The target was an HIT domain-containing protein from Bacillales.

Target sequence: MEQVEKCLICEKHRLVNHDAFLYKSNYWFLYAGPFDSQVLGYIYLEPIRHVEEWQSFSAEELEEMTIILPMLEKVLRKISKLERLYTVTISEAVRHLHIHLIPRYQNQEKKGIALIEQATQQKPDAIEFDHSSYYEFVSHLKREIAVEYSLVEGKSS

Starting minibinder sequence: NDEARREFLRLARIYLEAKNRSDSEDGPEYLKYSDYQLDKAEDILTEIREILKENKIEDEDVKDKVDRLAGRFLMIFIPI

The two are predicted to dock like this:
């Protein structure tokens, strides 16, 4: 009975190799969202520590999140036609708190709740890009996050 | 490789719990997974099991393959 309470996100964090890995800061992991969501630039922002409630974060964890969120928006706007960055936190099936960052691009017809449902439930209407394009975007995003985070960290130190 | 076998068993339990929740008439729909997602997860488990059955060699290549498959498996179930 107790064995089924193991955290999926903690398990993912222990993996040495993960094709969707983007970045690890002092307190947060960043992963690209899955191919089946069909949203380029979808990001999971996950605390390294198993935290289930906003009130349980340390000040240092929260301060770093305030740096990371604007940085990610800047990166996505730099490499794409970003118009809105949705932030969604539910964490019901997986209690380890995680933030879905779901970009909505200029001239994109699917918006709001419909886009959030597509992304989080991995139920796209159609396949708009192949795996090669997905991994190219993930690689580009990974490089740009590393560059931009080093600039932000230099300012805050 | 005992660590990889234990990992496989952990993923199998995760799959069974997800399937049971999704097959249940109880609970909110947004916590349920489609047959497509569950089938993909099962296929990944099968692939891991085959790797573990065929390899008696304890090397980095087996761990790398299992890790990458585990990563794809876990991403199926984390979006909620």
């Amino acid at each position: 009975m107790e064995q089924v309470e193991k955290c999926l996100i903690c398990e993912k964090h222990r993996l040495v190799n993960h094709d969707a890995f983007l970045y690890k800061s002092n307190y947060w992991f960043l992963y690209a969202g899955p191919f089946d969501s069909q949203v380029l630039g979808y990001i999971y922002l996950e605390p390294i520590r198993h935290v289930e409630e906003w009130q349980s974060f340390s000040a240092e964890e929260l301060e770093e999140m305030t740096i990371i969120l604007p940085m990610l928006e800047k990166v996505l706007r730099k490499i794409s036609k970003l118009e809105r960055l949705y932030t969604v936190t539910i964490s019901e099936a997986v209690r380890h708190l995680h933030i879905h960052l779901i970009p909505r691009y200029q001239n994109q017809e699917k918006k709001g709740i419909a886009l959030i449902e597509q992304a989080t439930q991995q139920k796209p209407d159609a396949i708009e890009f192949d795996h090669s394009s997905y991994y190219e975007f993930v690689s580009h995003l990974k490089r740009e996050i590393a560059v931009e985070y080093s600039l932000v960290e230099g300012k805050s130190s | 490789n005992d660590e990889a076998r234990r990992e496989f068993l952990r993923l199998a339990r995760i799959y069974l719990e997800a399937k049971n929740r999704s097959d249940s008439e109880d609970g909110p729909e947004y916590l349920k997974y489609s047959d497509y997602q569950l089938d993909k997860a099962e296929d990944i488990l099968t692939e891991i099991r085959e790797i573990l059955k065929e390899n008696k060699i304890e090397d980095e290549d087996v761990k790398d393959k299992v890790d990458r498959l585990a990563g794809r498996f876990l991403m199926i179930f984390i979006p909620i």

None of these binders was made or assayed, so every structure and binding effect described here is a prediction.

## Variant 1: L74A/I76K

L74A/I76K was predicted to bind far more weakly than the starting design. Leu74, in the binder's third helix, had rested against the target's Leu8, Glu11 and Lys12, while the backbone of Ile76 hydrogen-bonded to target Gln122. The variant could not be placed reliably on the target. Alanine probably left that helical patch uncovered, although the new lysine may share the blame.

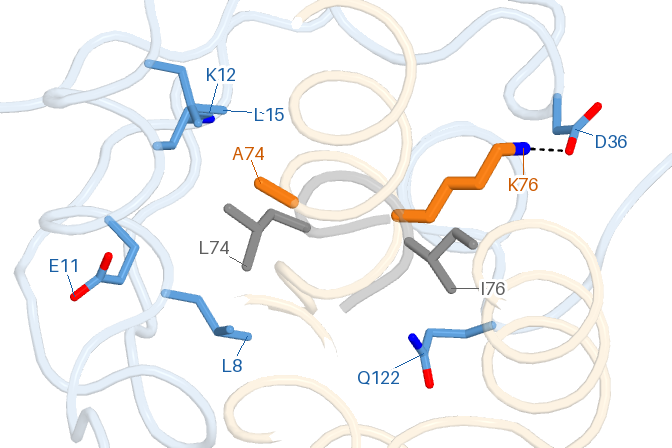
L74A/I76K, with old side chains in gray, new ones in orange and target residues, including Leu8, Glu11, Lys12 and Gln122, in blue. Throughout, dashed lines are the polar contacts of just the one model drawn; a bond that most other predictions lack is treated as absent in the text.

## Variant 2: R68I

The predicted effect of R68I was positive. In helix 3, Arg68 had touched the target's Asn17 and formed a salt bridge with its Asp19. Isoleucine lay along Asn17, His18 and Asp19, and the binder's Arg72 took over the salt bridge. A compact, branched side chain apparently fitted this loop better, with the charge still paired. This variant became the parent sequence.

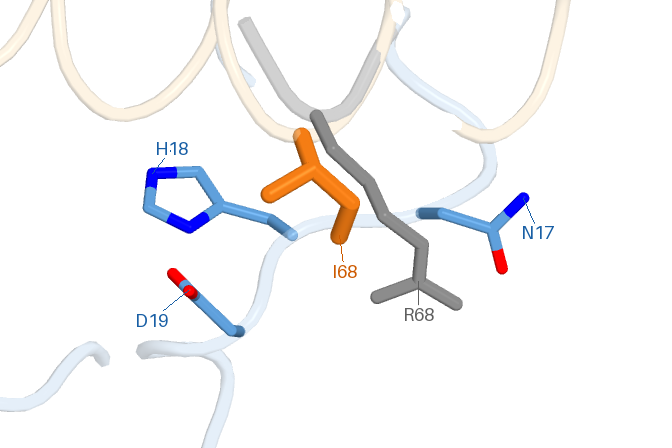
R68I beside the target's Asn17, His18 and Asp19.

## Variant 3: R10Q/L74E

R10Q/L74E scored far below the parent sequence, and its binding mode was uncertain. Glutamine could not reproduce the salt bridge from Arg10, in helix 1, to the target's Glu11. Glutamate at position 74 put a negative charge where leucine had covered the target's Leu8 and Glu11, plausibly a poor match for both. The two effects could not be separated.

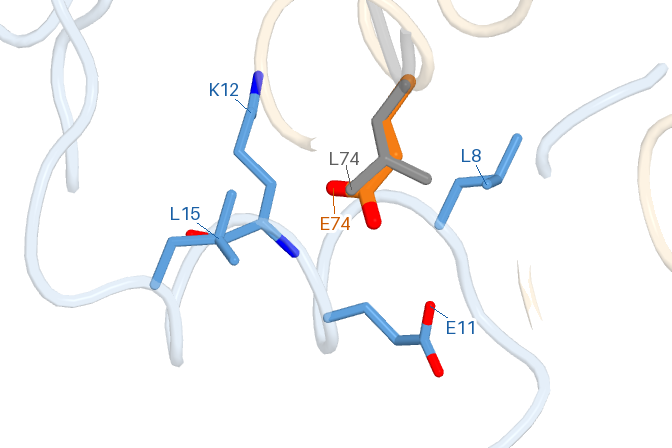
L74E with target residues Leu8, Glu11, Lys12 and Leu15.

## Variant 4: F77K

With F77K, predicted binding was much weaker, and no dependable complex emerged. Phe77, in helix 3, had only grazed the target's Leu8 and Val94, so its contacts hardly explained the size of the loss. A charge may have been unwelcome in these nonpolar surroundings, or the ring may have supported the binder's own fold.

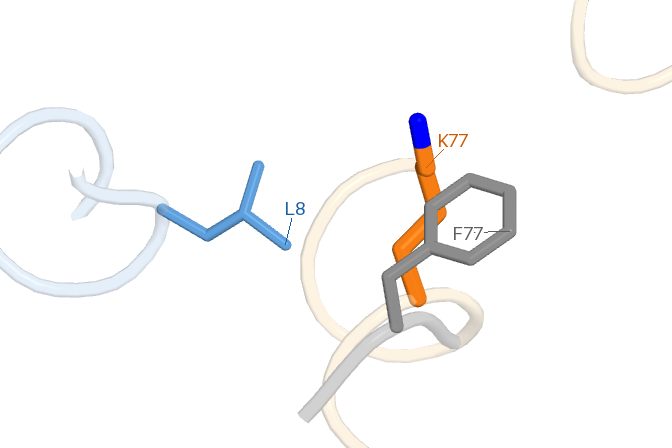
F77K near the target's Leu8.

## Variant 5: M75D/I80Q

M75D/I80Q left predicted binding about the same. Met75, in helix 3, had nestled against the target's Lys12, Gly33 and Tyr44. Aspartate instead made a salt bridge with Lys12 and a hydrogen bond to target His18, perhaps offsetting the lost packing. At the binder's C-terminus, Gln80 kept isoleucine's contact with target Ile90 and its backbone pairing with Ser91. Neither mutation was retained.

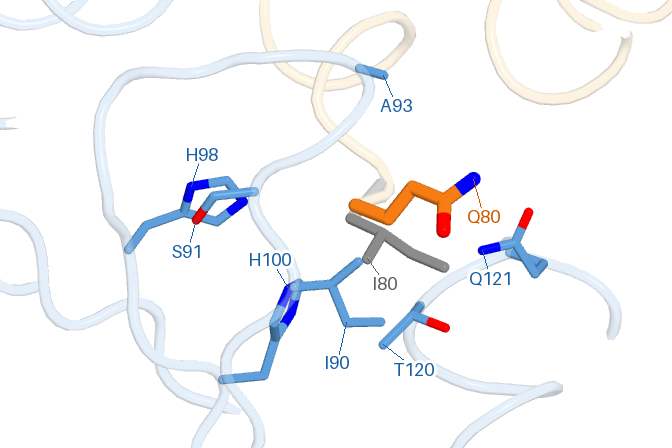
I80Q among target residues including Ile90, Ser91, His98 and Thr120.

## Variant 6: D64H/R72K

The predicted effect of D64H/R72K was roughly neutral. Both helix 3 replacements preserved a role: histidine hydrogen-bonded to the target's Asn17 as aspartate had, and lysine maintained the salt bridge with target Asp19. Arginine's hydrogen bond to target Tyr135 disappeared, while the binder's Asp67 gained one to Asn17. The parent sequence was kept.

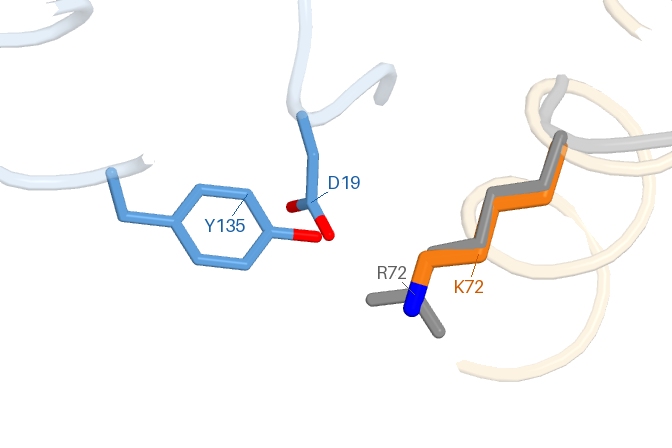
R72K with the target's Asp19 and Tyr135.

## Variant 7: R13K/Y30F/K40Y

R13K/Y30F/K40Y was expected to be a weaker binder than the parent sequence. Arg13, in helix 1, had sat near the like-charged target Lys6, whereas lysine made no lasting contact. In a binder loop, Phe30 met the target's Glu92 just as tyrosine had. The clearest loss was in helix 2, where Tyr40 only brushed target Asp36 and could not replace lysine's salt bridge. That was a likely cause, though not an isolated one.

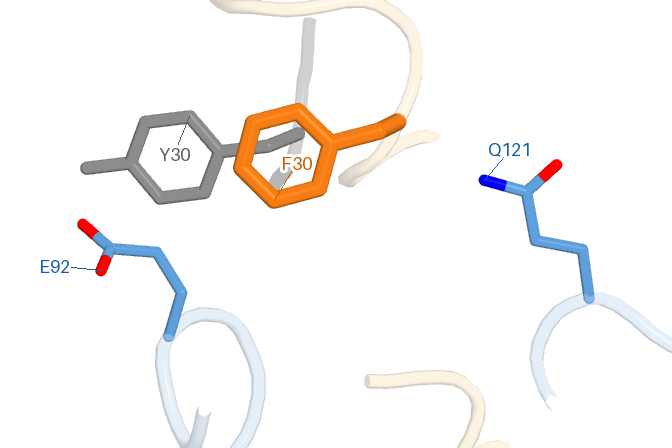
Y30F near the target's Glu92 and Gln121.

## Variant 8: D67L

D67L had a strongly negative predicted effect. Asp67, in helix 3, had fitted against the target's Leu15 and Asn17 and hydrogen-bonded to the backbone of Val16. Leucine, with no polar group to offer, kept only a glancing contact with Leu15. The binder's Asp64 also lost its hydrogen bond to Asn17, and Ile68 part of its packing, suggesting that aspartate had anchored this whole stretch.

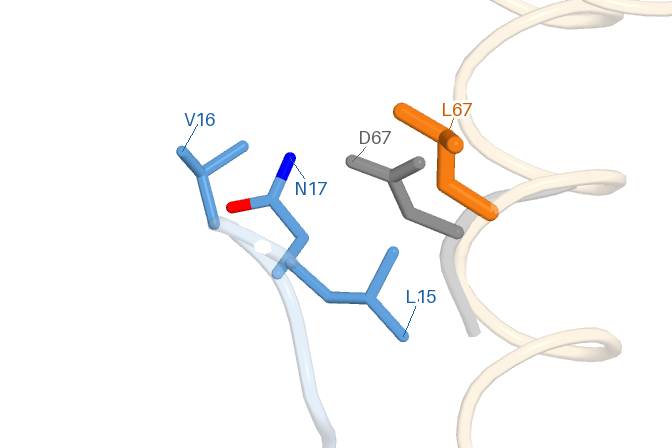
D67L against the target's Leu15, Val16 and Asn17.

## Variant 9: D67Y

D67Y also scored below the parent sequence, though less severely. Tyrosine skimmed the target's Leu15 and Asn17 without bonding to the Val16 backbone, and the binder's Ile68 came away from target residues 17 to 19. The ring was probably too bulky to sit where aspartate had.

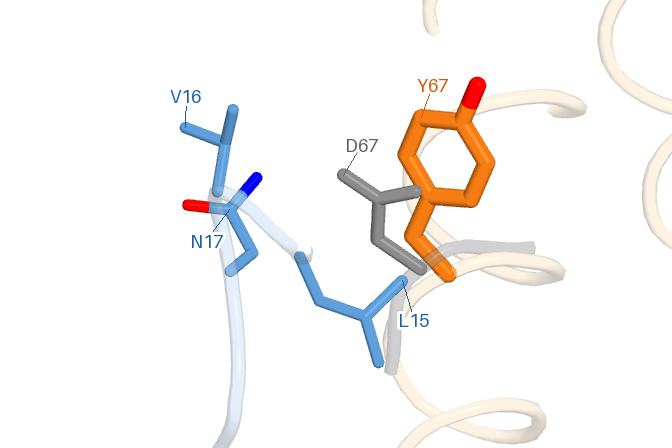
D67Y next to target residues Leu15, Val16 and Asn17.

## Variant 10: D67Q/M75L

Predicted binding was far weaker for D67Q/M75L. Gln67 still hydrogen-bonded to the target's Val16 backbone and also reached that of Asn17, so keeping that bond did not protect the variant. Leu75 lay against the target's His18, Pro34 and Tyr44, giving up methionine's contacts with Lys12 and Gly33 and the backbone bond to Gln122. Either the longer, uncharged glutamine or the branched leucine could have been responsible.

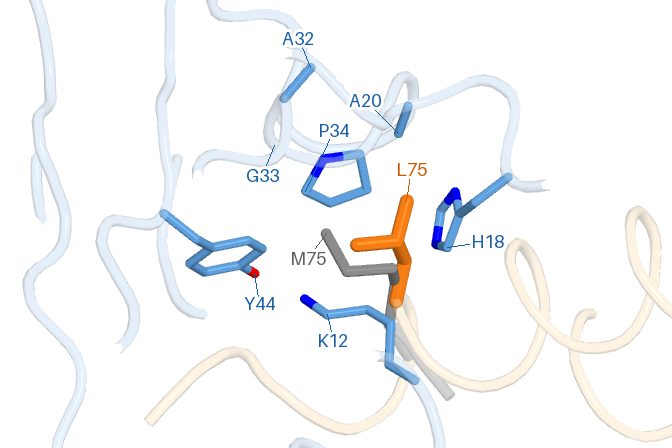
M75L amid target residues including Lys12, His18, Gly33, Pro34 and Tyr44.

## Variant 11: D67M/I76M

D67M/I76M was expected to be a much weaker binder, and the model could not settle on how it sat. Ile76 had made only marginal contact with the target's Gln122, whereas methionine at position 67 removed the carboxylate that bonded to the target's Val16 backbone. The result with D67L made the latter change the likelier culprit.

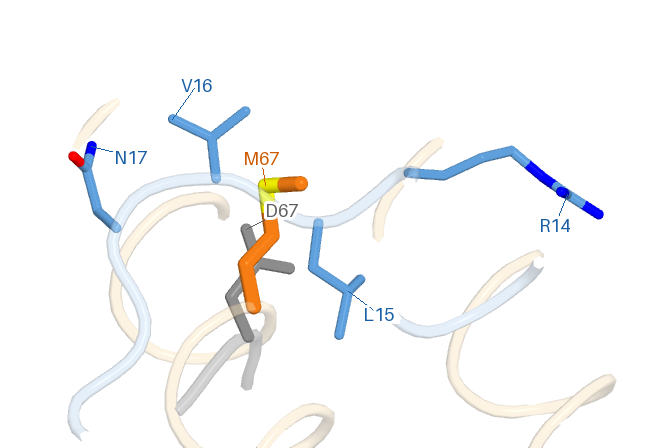
D67M with the target's Arg14, Leu15, Val16 and Asn17.

## Variant 12: E7L/E17G

E7L/E17G was predicted to bind more tightly than the parent sequence. In helix 1, Glu7 had scarcely reached the target's Leu15, while leucine settled against target Glu11. Removing a negative charge near that glutamate may have helped. Binder position 17 had no stable target contact before or after, although an indirect effect of glycine remained possible. Both mutations entered the parent sequence.

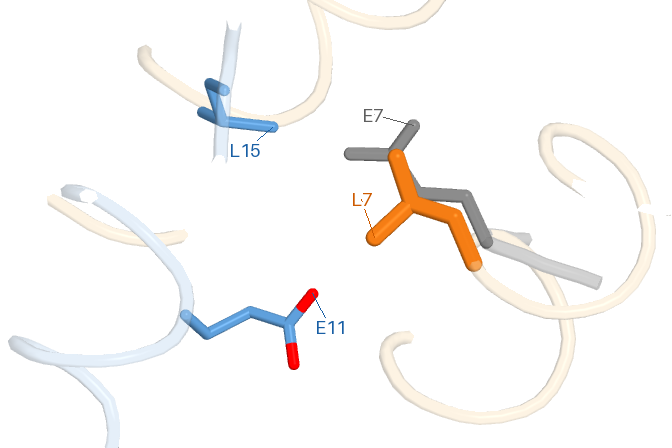
E7L beside the target's Glu11 and Leu15.

## Variant 13: R10F/K40R/D67E

For R10F/K40R/D67E, the predicted effect was negative. Phe10 stayed against the target's Glu11 without arginine's salt bridge, and Arg40 paired with target Asp36 as lysine had. Glu67 kept the hydrogen bond to the target's Val16 backbone and added bonding to Asn17. The contacts did not clearly explain the decline, but glutamate's extra length may have suited the loop less well.

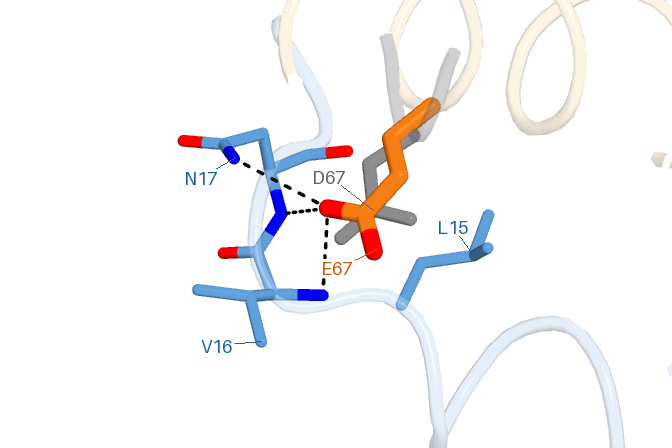
D67E alongside target residues Leu15, Val16 and Asn17.

## Variant 14: R72E/L74F

R72E/L74F was predicted to bind more weakly than the parent sequence. Glu72 turned the salt bridge with the target's Asp19 into an encounter between like charges, and the binder's Ile68 lost touch with His18 and Asp19. Phe74 covered the same target residues as leucine, plus Leu15. Charge repulsion was the more evident explanation, but phenylalanine was not tried alone.

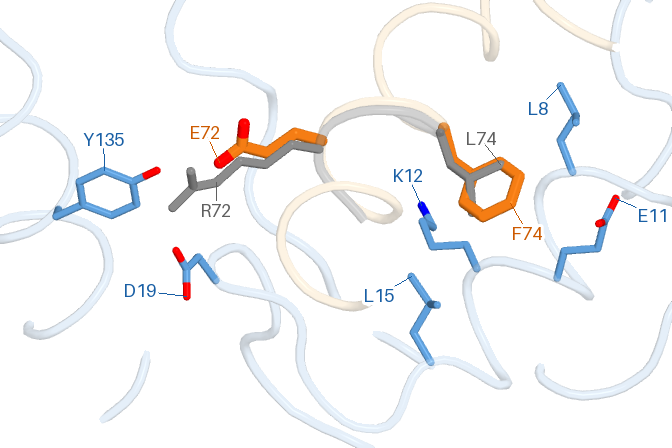
R72E/L74F with the target's Leu8, Glu11, Lys12, Leu15, Asp19 and Tyr135.

## Variant 15: L7E/K40R

L7E/K40R scored below the parent sequence. Restoring glutamate at position 7 replaced leucine's packing against the target's Glu11 with a nearby like charge, and the binder's Asp67 lost contact with target Leu15. Since Arg40 preserved the salt bridge to target Asp36, repulsion at position 7 seemed the more probable cause.

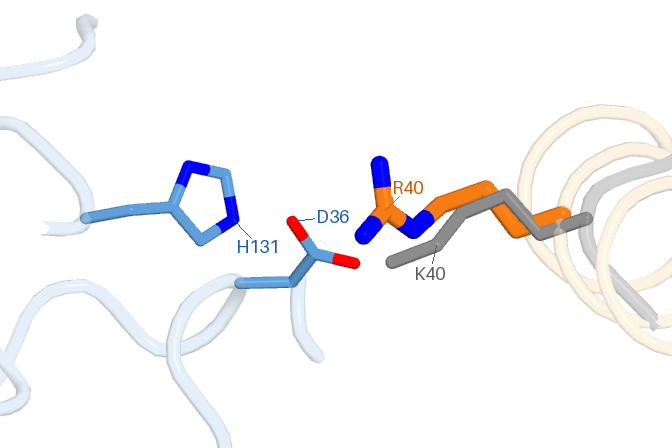
K40R near the target's Asp36 and His131.

## Variant 16: I14M

Predicted binding was weaker with I14M. Ile14, in helix 1, had leaned on the target's Leu8, and methionine reached both Leu8 and Glu11. Elsewhere, the binder's Tyr30 left target Ala93, and Ile80 lost its backbone pairing with target Ser91. The longer, more flexible side chain may have shifted the binder, so broader local contact brought no benefit.

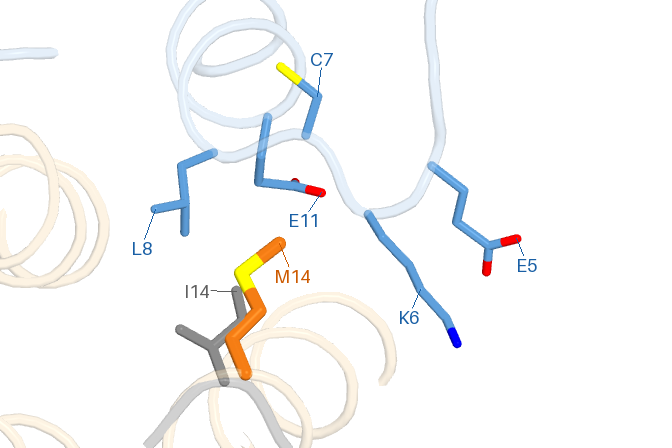
I14M with target residues including Leu8 and Glu11.

## Variant 17: I80Q

On its own, I80Q scored about level with the parent sequence and was not adopted. Glutamine traded isoleucine's contacts with the target's Thr120 and Gln122 for one with Ile90. Its backbone still paired with target Ser91, and bonded to Glu92 instead of His98. This reliance on main-chain atoms may explain why the side chain mattered little.

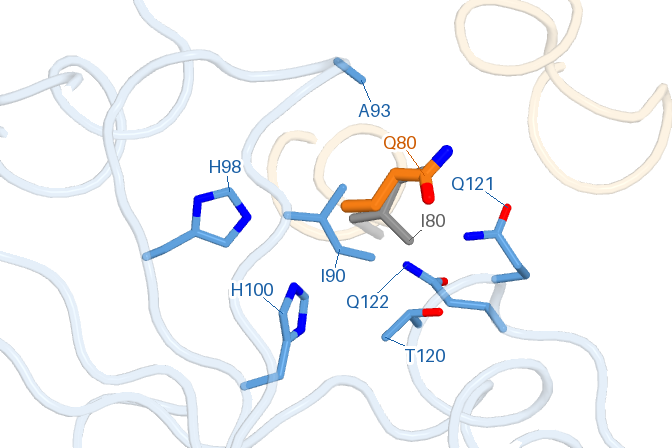
I80Q among target residues including Ile90, His98, Thr120 and Gln122.

## Variant 18: R10F/K40R/P79G

R10F/K40R/P79G was expected to be a stronger binder than the parent sequence. Phe10 gave up the salt bridge with the target's Glu11 but lay across both Lys6 and Glu11, and Arg40 stayed paired with target Asp36. In the binder's tail, Pro79 had only lightly touched residues such as target Tyr44 and His100, whereas glycine made a backbone hydrogen bond to His100, perhaps thanks to its flexibility. Variant 13 shared R10F/K40R, so the difference lay in gaining Gly79, keeping Asp67, or both. All three mutations were carried forward.

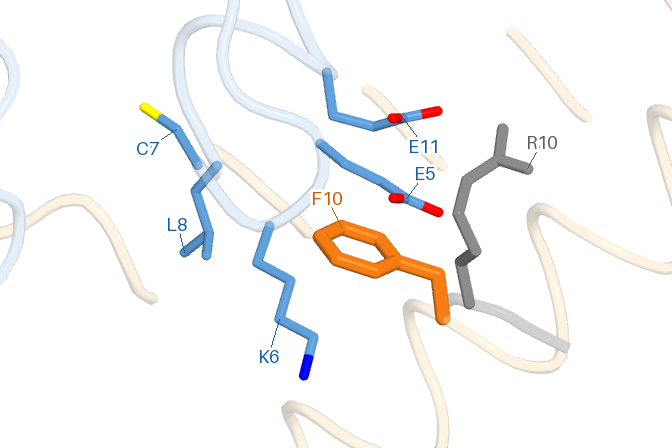
R10F with target residues including Lys6, Leu8 and Glu11.

## Final design and target preferences

The best design overall was variant 18, carrying E7L/R10F/E17G/K40R/R68I/P79G. It had a confidently modelled interface and was predicted to bind far more tightly than the starting design.

Final sequence: NDEARRLFLFLARIYLGAKNRSDSEDGPEYLKYSDYQLDRAEDILTEIREILKENKIEDEDVKDKVDILAGRFLMIFIGI

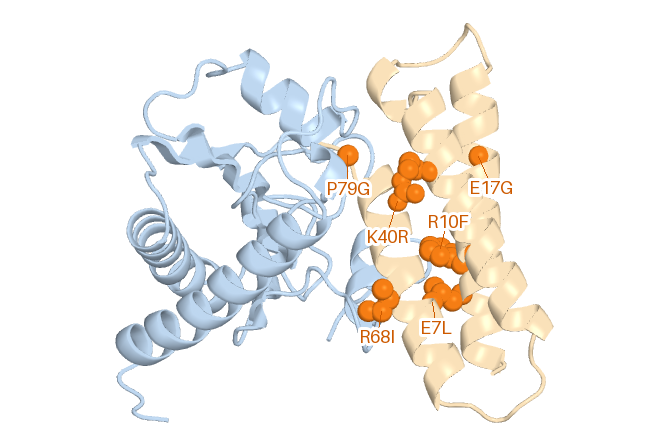
The final complex, with the target in pale blue, the binder in pale orange and side chains that differ from the start as orange spheres.

The predictions favored a binder whose third helix carried most of the interface. Against the target loop from Leu15 to Asp19, they favored the short, acidic Asp67, since every variant replacing it fared worse. Alongside it belonged a hydrogen-bonding residue at 64, isoleucine at 68, and arginine or lysine at 72 to meet Asp19.

The target helix bearing Leu8, Glu11 and Lys12 was best served by nonpolar binder side chains: Leu7, Ile14, Leu74 and Ile78, with Phe10 supported only in combination. Beyond it, the predictions favored keeping Phe77 and a positive charge at 40 opposite target Asp36. Binder position 75 accepted methionine or, apparently, aspartate, and position 80 isoleucine or glutamine, while Gly79 offered its backbone to target His100.

The changes to avoid, on these predictions, were acidic residues facing the target's Glu11 or Asp19, nonpolar or longer residues at binder position 67, lysine at 77, methionine at 14 and, probably, a small side chain at 74.